# Substitutions in an antibody Fv against a Mesorhizobium PqqD family protein

How does an antibody cover a surface that mixes exposed backbone, greasy side chains and carboxylates? Burying nonpolar surface is generally favorable, but polar groups stripped of water need new partners. This site on a PqqD family protein from Mesorhizobium poses that problem across a strand and the neighboring helices and loops.

Target sequence: MVEIASEMVLRLADDASVQHVGDGAVVLLARSGQLYTCNGTTEAFLDKVDGARSLDQIVDLLSDEFEVDKHMLDQDMAALAAELVTEGILADPGA

Starting Fv: VH: QVQLVQSGAEVKKPGASVKVSCKAFGYDFALYDIHWVRQAPGQGLEWVGWINPAKGKTNYAQKFQGRVTMTRDTSISTAYMELSRLRSDDTAVYYCARAGMIGLALDIWGQGTMVTVSS VL: DIQMTQSPSSVSASVGDRVTIACRASESIFNLLNWYQQRPGKAPQLLIYAANRLQSGVPSRFSGSGSGTDFTLTINSLQPEDFATYYCQQHKSSRFTFGGGTKLEIK

Predicted complex (target, then binder):
């Protein structure tokens, strides 16, 4: 499985489009035509992805929005980032 | 490990209410929606609704509007489903399940709570 | 609500067989379809999400295909532990719906 280190800078895949809807988001991958429905947590994460912030910088911003254990948030967001890379929503930082 | 643990079996009479709990372990409870799905004996899966624990927002299947209430207590990582005005065809196993943040797939399920409604 | 129709309602097959289970939606749901396995007496477990993405820990003999209205779950080289009921479920609508299930009997 893909592992995302805390210092890795994250960016959207070139063919990914994110549209915010209500309390979540929809992601379209243009090459495959695949759609993903994402909850509000993933929406908030994707809002912080700009091609300049590292994972740990994104988590720091999210910790201001959620009242959660920061250690668990680190683990959950690393897992989320890895899943997003695997699905092709984020660019593979190793590529 | 990541898991959902539900309250024990209930036996109720028609007209009563039941409240089932679902306690989350091993992940940040507020970050994932909790869905409730029931299964009558020998029958398929029937979606009841979901709750967003961070904000308490809910969405219920039309069939259950006015009879179901979903709540949560984020301080103890616990979701609740209350079903009122019970009737015999509400007899079922009631599951809670966590929806993944992407694709909204029900990736972690509780063990189920048998609710029996009989006179 | 979006109706999900599974076929067949049951199927008998031998260990080692390839089994195909169909699921049809009453309107296009794009790829917003999940598959679940439920062994007797157990809670359901996620097998496939986004129509064709294998959940972590699920054996590679399971696969999903389709988009729009017609979807297929395939089990290659059927194993004894695959005796279960399989459900599809759409999430295009905020109100999820499940298919009626397909019971797989190993024999």
């Amino acid at each position: 499985m893909v592992e995302i280190a805390s210092e890795m800078v994250l960016r959207l895949a070139d063919d990914a489009s994110v549209q915010h809807v209500g309390d979540g988001a929809v992601v379209l991958l243009a090459r495959s035509g695949q759609l993903y429905t994402c909850n509000g947590t993933t929406e908030a994460f994707l809002d912080k992805v700009d091609g300049a912030r590292s994972l740990d910088q994104i988590v720091d911003l999210l910790s201001d929005e959620f009242e959660v254990d920061k250690h668990m948030l680190d683990q959950d967001m690393a897992a989320l980032a890895a899943e997003l890379v695997t699905e092709g929503i984020l660019a593979d930082p190793g590529a | 490990q990541v898991q959902l643990v539900q309250s024990g079996a209930e036996v109720k009479k028609p007209g009563a209410s039941v409240k089932v709990s679902c306690k989350a372990f091993g992940y940040d409870f507020a970050l994932y929606d909790i869905h409730w799905v029931r299964q009558a004996p020998g029958q398929g899966l029937e979606w009841v609704g979901w709750i967003n624990p961070a904000k308490g927002k809910t969405n219920y299947a039309q069939k259950f509007q006015g009879r179901v209430t979903m709540t949560r207590d984020t301080s103890i990582s616990t979701a609740y489903m209350e079903l009122s005005r019970l009737r015999s065809d509400d007899t079922a196993v009631y599951y809670c399940a966590r929806a993944g943040m992407i694709g909204l797939a029900l990736d972690i399920w509780g063990q189920g709570t048998m609710v029996t409604v009989s006179s | 609500d979006i109706q999900m129709t599974q076929s067949p309602s049951s199927v008998s097959a031998s260990v080692g067989d390839r089994v195909t289970i169909a699921c049809r939606a009453s309107e296009s749901i794009f790829n917003l379809l999940n598959w679940y396995q439920q062994r007797p007496g157990k809670a359901p477990q996620l097998l496939i999400y986004a129509a064709n993405r294998l959940q972590s820990g699920v054996p590679s003999r399971f696969s999903g295909s389709g988009s729009g209205t017609d979807f297929t779950l395939t089990i290659n080289s059927l194993q004894p532990e695959d005796f279960a009921t399989y459900y599809c479920q759409q999430h295009k609508s905020s109100r999820f719906t499940f298919g009626g299930g397909t019971k797989l009997e190993i024999k």

All structures and binding effects here are computed, and nothing is measured. Residues are numbered sequentially along each chain, without an antibody numbering scheme, and those of the antibody are labeled heavy or light. Each step compares a variant with the working design, the best-ranked sequence up to that point.

## Step 1: light Asn52Ser

Light Asn52Ser is predicted to be tolerated, with no real change in rank. The CDR-L2 asparagine only grazes target Gln34, and the shorter serine has no consistent partner, so there seems little to lose. The working design keeps asparagine.

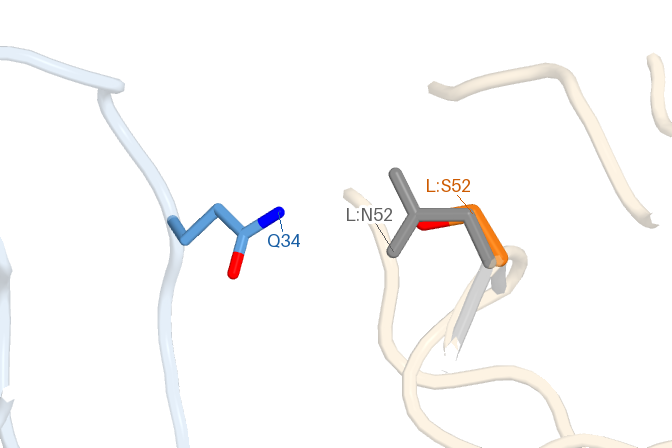
Light Asn52Ser near target Gln34, with the old side chain in gray, the new one in orange and target residues in blue. In every panel, a dashed line is a polar contact in that particular model; the description keeps to bonds found in a majority of the models.

## Step 2: heavy Met101Asp

Heavy Met101Asp, in CDR-H3, ranks about level with the working design. Methionine pairs its backbone with that of target Asn39, makes a backbone hydrogen bond to Thr42, and rests against Asn39, Thr41 and Leu80.

Aspartate keeps the pairing and adds a hydrogen bond to target Asn39, but loses the threonine contacts and brings negative charge near Glu83. Some contacts elsewhere also lapse. The preserved pairing and added bond may offset these costs. Methionine stays.

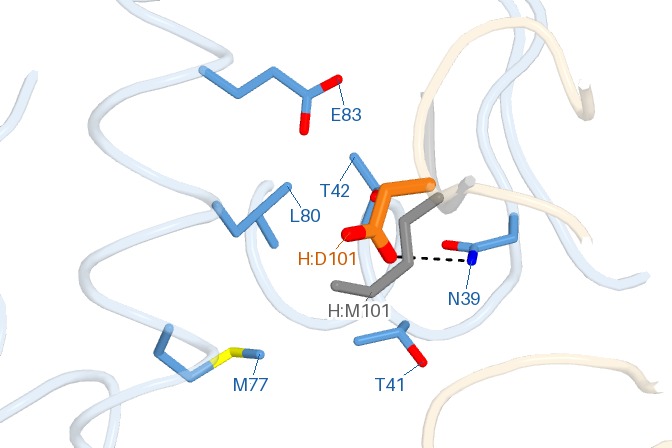
Heavy Met101Asp with target Asn39, Thr41, Thr42, Leu80 and Glu83.

## Step 3: heavy Leu31Lys

Heavy Leu31Lys is predicted to be severely damaging. This CDR-H1 leucine nestles against target Thr41, Phe66 and Asp76, while its backbone hydrogen-bonds to Asn39 and Thr41. The lysine variant cannot be placed reliably, so its contacts are unknown. Plausibly, burying a charge here costs more than nearby target Asp76 can repay. Leucine is retained.

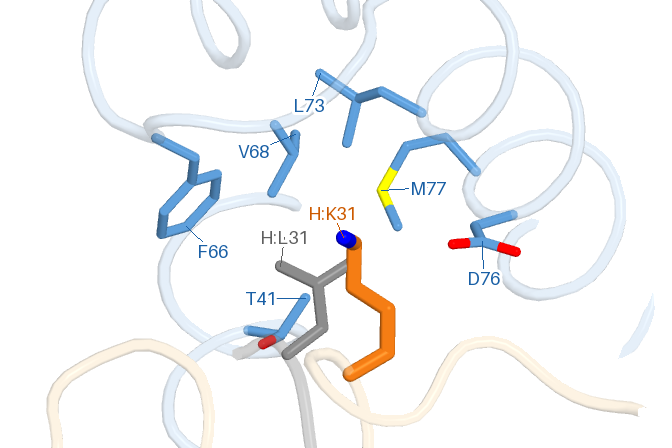
Heavy Leu31Lys among target Thr41, Phe66, Val68, Leu73 and Asp76.

## Step 4: light Asn52Gln

With light Asn52Gln, predicted affinity is essentially unchanged. Glutamine extends the amide by a methylene group, yet it only brushes target Gln34, just as asparagine does. The extra reach appears to buy nothing, and the substitution is not carried forward.

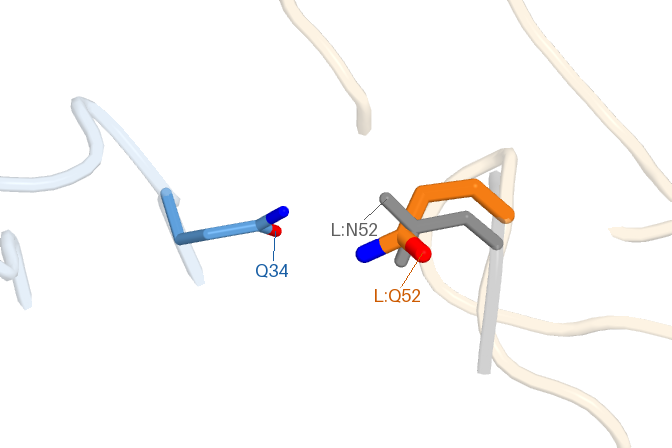
Light Asn52Gln beside target Gln34.

## Step 5: light Phe30Ile

The predicted effect of light Phe30Ile is neutral. Both side chains lean on target Leu35 from CDR-L1, and elsewhere heavy Met101 picks up contact with target Met77. A branched aliphatic group apparently covers this leucine about as well as a ring does. Phenylalanine remains.

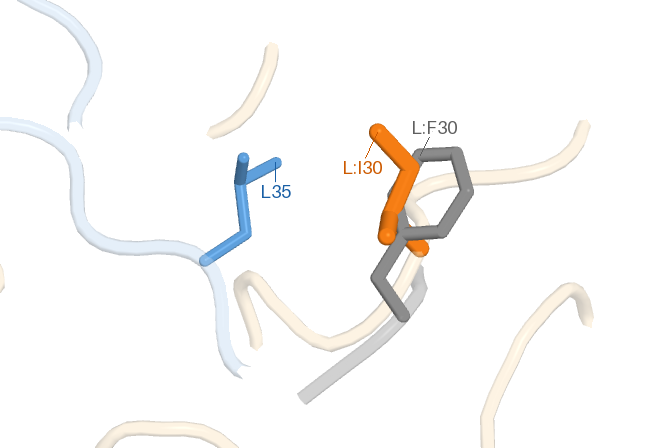
Light Phe30Ile next to target Leu35.

## Step 6: light Asn31Tyr

Light Asn31Tyr ranks about the same as the working design. The CDR-L1 asparagine touches target Gln34 and Leu35 and hydrogen-bonds to the Leu35 backbone. Tyrosine keeps only the Gln34 contact, and the hydrogen bond from light His91 to target Thr37 also disappears. Such bonds may bring little net gain when water can replace them. Asparagine is kept.

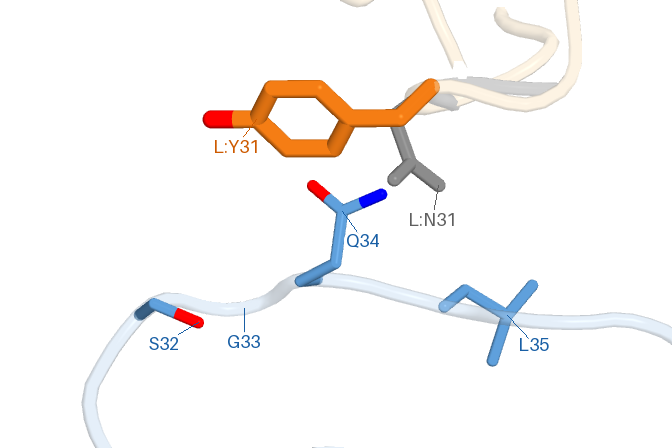
Light Asn31Tyr alongside target Ser32, Gly33, Gln34 and Leu35.

## Step 7: heavy Leu31Asp

Predicted affinity is lower with heavy Leu31Asp. Whereas leucine fits against target Thr41, Phe66 and Asp76, the variant yields no trustworthy arrangement to inspect. Desolvating a carboxylate near target Asp76 is a likely penalty. Since lysine fares even worse, however, losing a well-fitting nonpolar side chain is a better shared explanation than repulsion. Leucine stays.

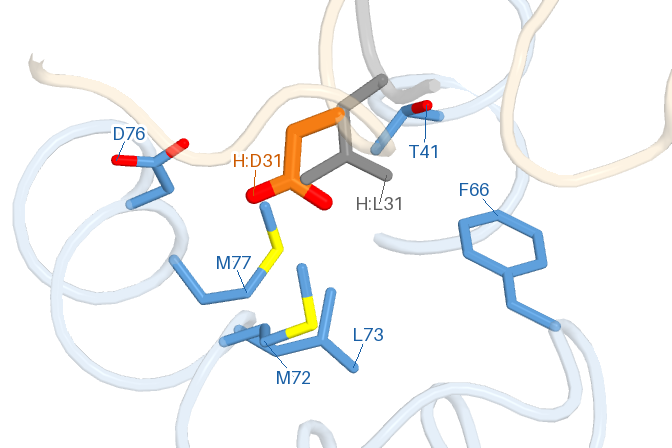
Heavy Leu31Asp with target Thr41, Phe66, Leu73 and Asp76.

## Step 8: light Asn31Leu

Light Asn31Leu is predicted to be tolerated, without a gain. Leucine is close to asparagine in size, but its side chain cannot hydrogen-bond. It stays against target Gln34 and gives up both the packing and the backbone bond at Leu35. As with tyrosine, this suggests the amide is dispensable. The working design is unchanged.

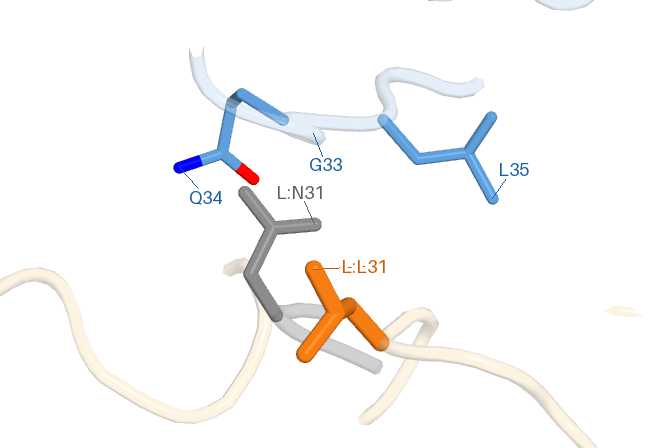
Light Asn31Leu near target Gly33, Gln34 and Leu35.

## Step 9: heavy Met101Tyr

Heavy Met101Tyr leaves predicted affinity about where it is. The backbone bonds to target Asn39 and Thr42 persist, and the ring lies against Thr41 and Leu80, exchanging methionine's packing at Asn39 for Met77. Taken with the aspartate variant, this suggests the main-chain pairing matters more here than side-chain identity. Methionine is retained.

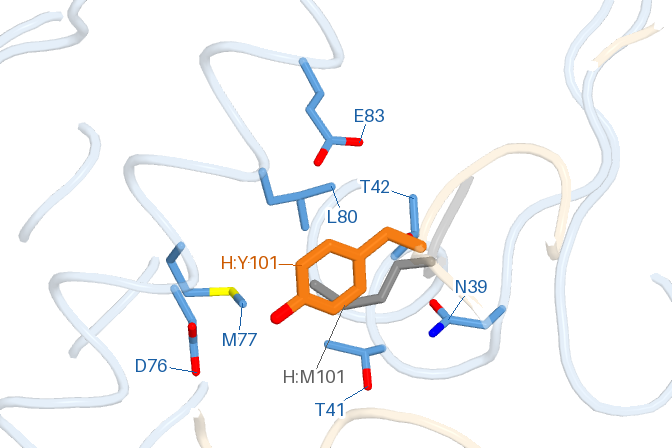
Heavy Met101Tyr among target Asn39, Thr41, Thr42, Met77 and Leu80.

## Step 10: heavy Lys57Tyr

Heavy Lys57Tyr, in CDR-H2, ranks neither better nor worse. Lysine forms a salt bridge with target Asp23, whereas tyrosine simply rests against that residue, and heavy Met101 gains contact with target Met77. The new packing may be worth about as much as the lost ion pair. Lysine remains.

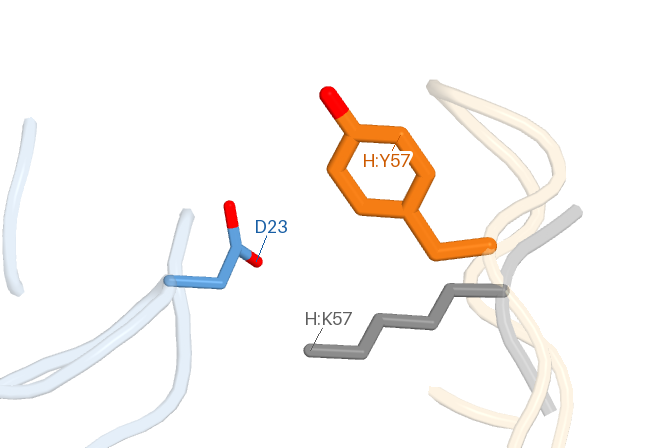
Heavy Lys57Tyr beside target Asp23.

## Step 11: heavy Gly100Lys

Heavy Gly100Lys is predicted to be advantageous. Glycine makes no lasting target contact from this CDR-H3 position, while lysine reaches Glu83 on a target helix and forms a salt bridge. The gain probably comes from adding a complementary charge without giving up an existing interaction. Heavy Lys100 enters the working design.

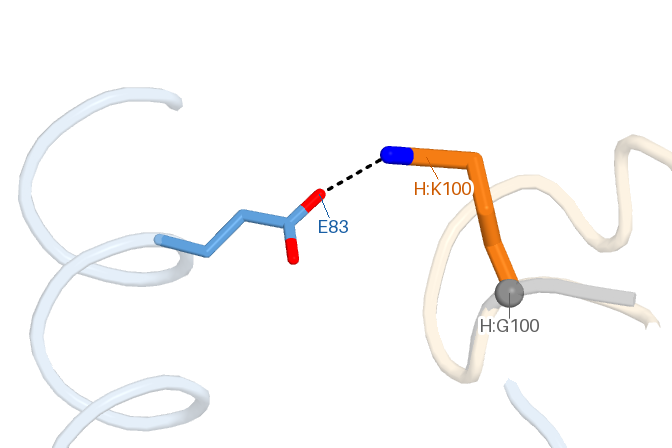
Heavy Gly100Lys with target Glu83.

## Step 12: heavy Asp28Ala

Adding heavy Asp28Ala makes predicted affinity higher. In the working design, this CDR-H1 aspartate touches target Val68 and makes a backbone hydrogen bond to Asp76, leaving like charges close together. Alanine keeps the bond and settles against target Met72 instead. Relief of charge repulsion is the likely benefit, and the substitution is carried forward.

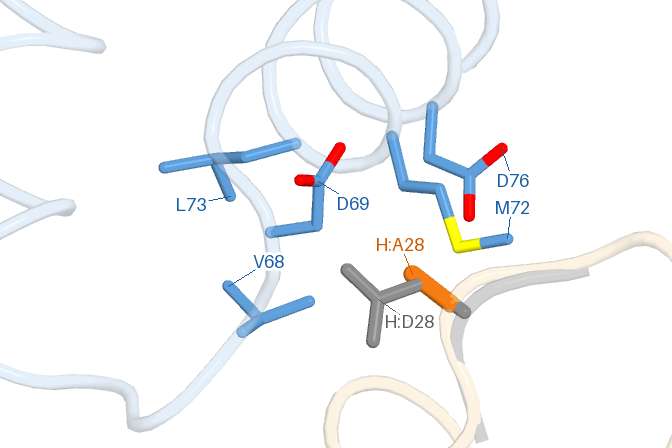
Heavy Asp28Ala near target Val68, Met72 and Asp76.

## Step 13: heavy Leu31His

Heavy Leu31His ranks far worse. Leucine at this stage contacts target Thr41, Phe66, Leu73 and Asp76. Histidine occupies the same area and touches target Val68, but loses Leu73 and the backbone hydrogen bond to Thr41. A flat, polar ring seems a poor replacement for a branched hydrocarbon here, and leucine stays.

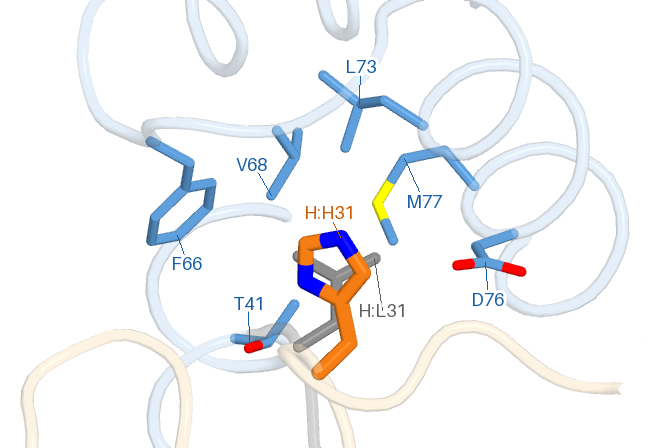
Heavy Leu31His among target Thr41, Phe66, Val68, Leu73 and Asp76.

## Step 14: light Leu32Phe

The predicted effect of light Leu32Phe is positive. Both residues lie on Leu35 and Thr37 of the target strand. Nearby, light Asn31 gains packing against target Leu35, and light Asn52 gains a hydrogen bond to target Gln34. The larger CDR-L1 side chain may cover the strand more fully or help seat its neighbors, though the contacts cannot separate these explanations. Light Phe32 joins the working design.

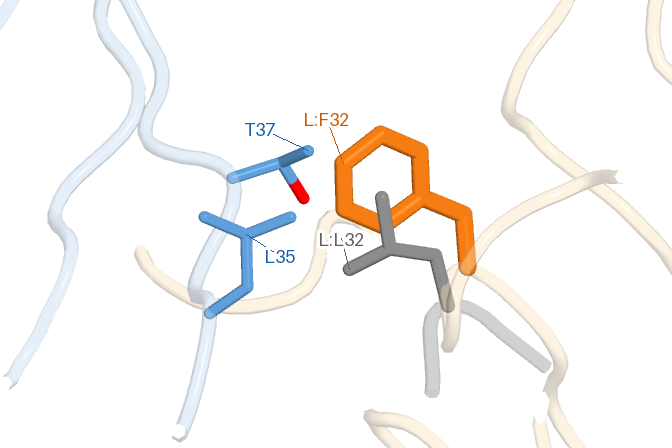
Light Leu32Phe with target Leu35 and Thr37.

## Step 15: light Tyr49Lys

Light Tyr49Lys, a framework substitution, has a neutral predicted effect. Tyrosine hydrogen-bonds to target Glu87, whereas lysine merely skims Glu83 and forms no salt bridge. Light Asn31 and Asn52 lose their contacts with target Leu35 and Gln34, while heavy Thr74 gains a hydrogen bond to target Glu67. The contacts do not make clear why this balances out. Tyrosine is kept.

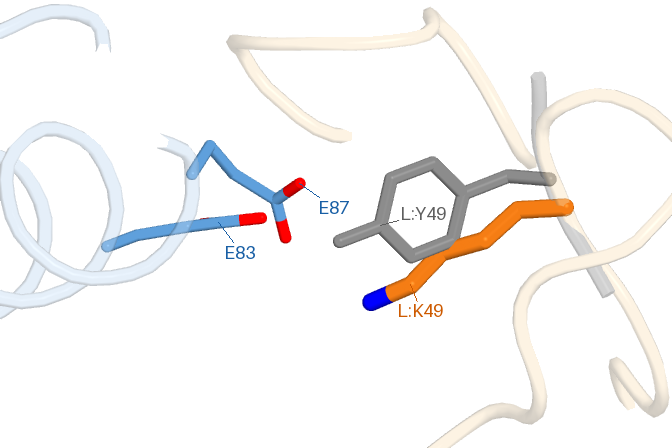
Light Tyr49Lys near target Glu83 and Glu87.

## Step 16: heavy Leu31Tyr

With heavy Leu31Tyr, predicted affinity is much lower. Tyrosine preserves the backbone bonds to target Asn39 and Thr41, but trades leucine's contact with Phe66 for Asp76 and Met77. Heavy Ala28 loses its hold on target Met72 and Asp76, and the salt bridge from heavy Lys100 to target Glu83 breaks.

Heavy Trp50, Lys55 and Arg72 find new contacts with target Asp23, Phe66 and Glu67, respectively, which evidently do not compensate. The bulky ring may fit only by shifting the heavy chain. Leucine is retained.

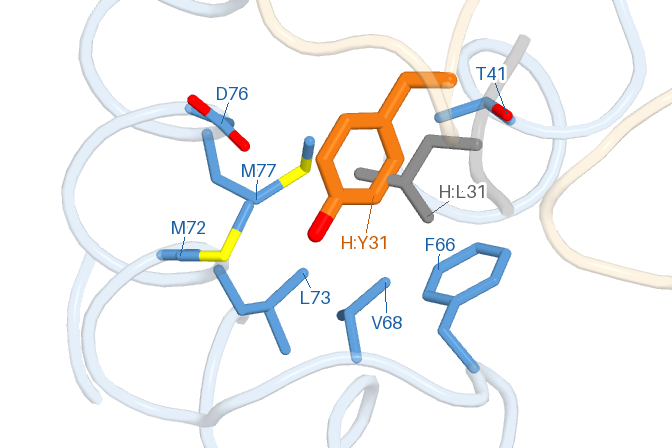
Heavy Leu31Tyr among target Thr41, Phe66, Met72, Asp76 and Met77.

## The resulting design

The best-ranked design combines heavy Gly100Lys, heavy Asp28Ala and light Leu32Phe. It ranks far better than the start, and its interface is predicted with confidence.

Final Fv: VH: QVQLVQSGAEVKKPGASVKVSCKAFGYAFALYDIHWVRQAPGQGLEWVGWINPAKGKTNYAQKFQGRVTMTRDTSISTAYMELSRLRSDDTAVYYCARAKMIGLALDIWGQGTMVTVSS VL: DIQMTQSPSSVSASVGDRVTIACRASESIFNFLNWYQQRPGKAPQLLIYAANRLQSGVPSRFSGSGSGTDFTLTINSLQPEDFATYYCQQHKSSRFTFGGGTKLEIK

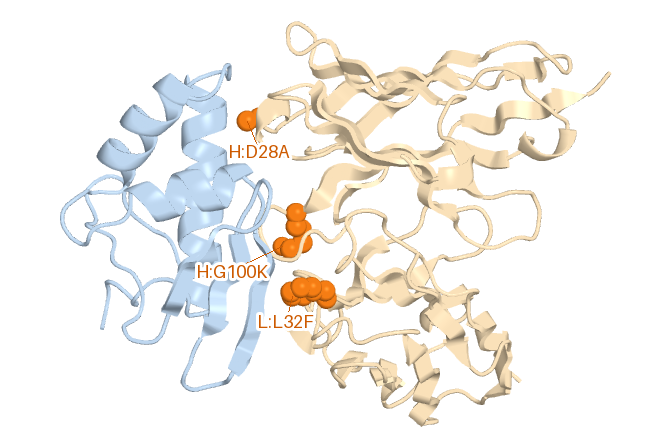
The whole final complex, with the target in pale blue, the antibody in pale orange and the side chains that differ from the start as orange spheres.

## What this target wants from a binder

The predictions favor leucine at heavy 31, fitted against target Thr41, Phe66, Val68 and Leu73. It is the most sensitive position tested: lysine, aspartate, histidine and tyrosine all rank worse, so charges and rings are best avoided there.

In the modelled complex, CDR-H3 supplies backbone pairing, from heavy Met101 to target Asn39 and from heavy Gly103 to target Thr37. Heavy 101 accepts quite different side chains while that pairing holds. Heavy Ile102 lies against target Tyr36, Leu80, Glu83 and Leu84, and heavy Leu104 against target Thr37 and Asn39, though neither is varied here.

Near the acidic helical surface, the predictions favor lysine at heavy 100, within reach of target Glu83, and small, neutral alanine over aspartate at heavy 28, beside target Asp76. Light Tyr49 and Arg53 engage target Glu87. Placement of charge seems to matter, since lysine at light 49 brings no gain.

Over target Leu35 and Thr37, aromatic phenylalanine is favored over leucine at light 32. Light 30, 31 and 52 and heavy 57 tolerate the substitutions tried, so the predictions leave more freedom of choice at those positions.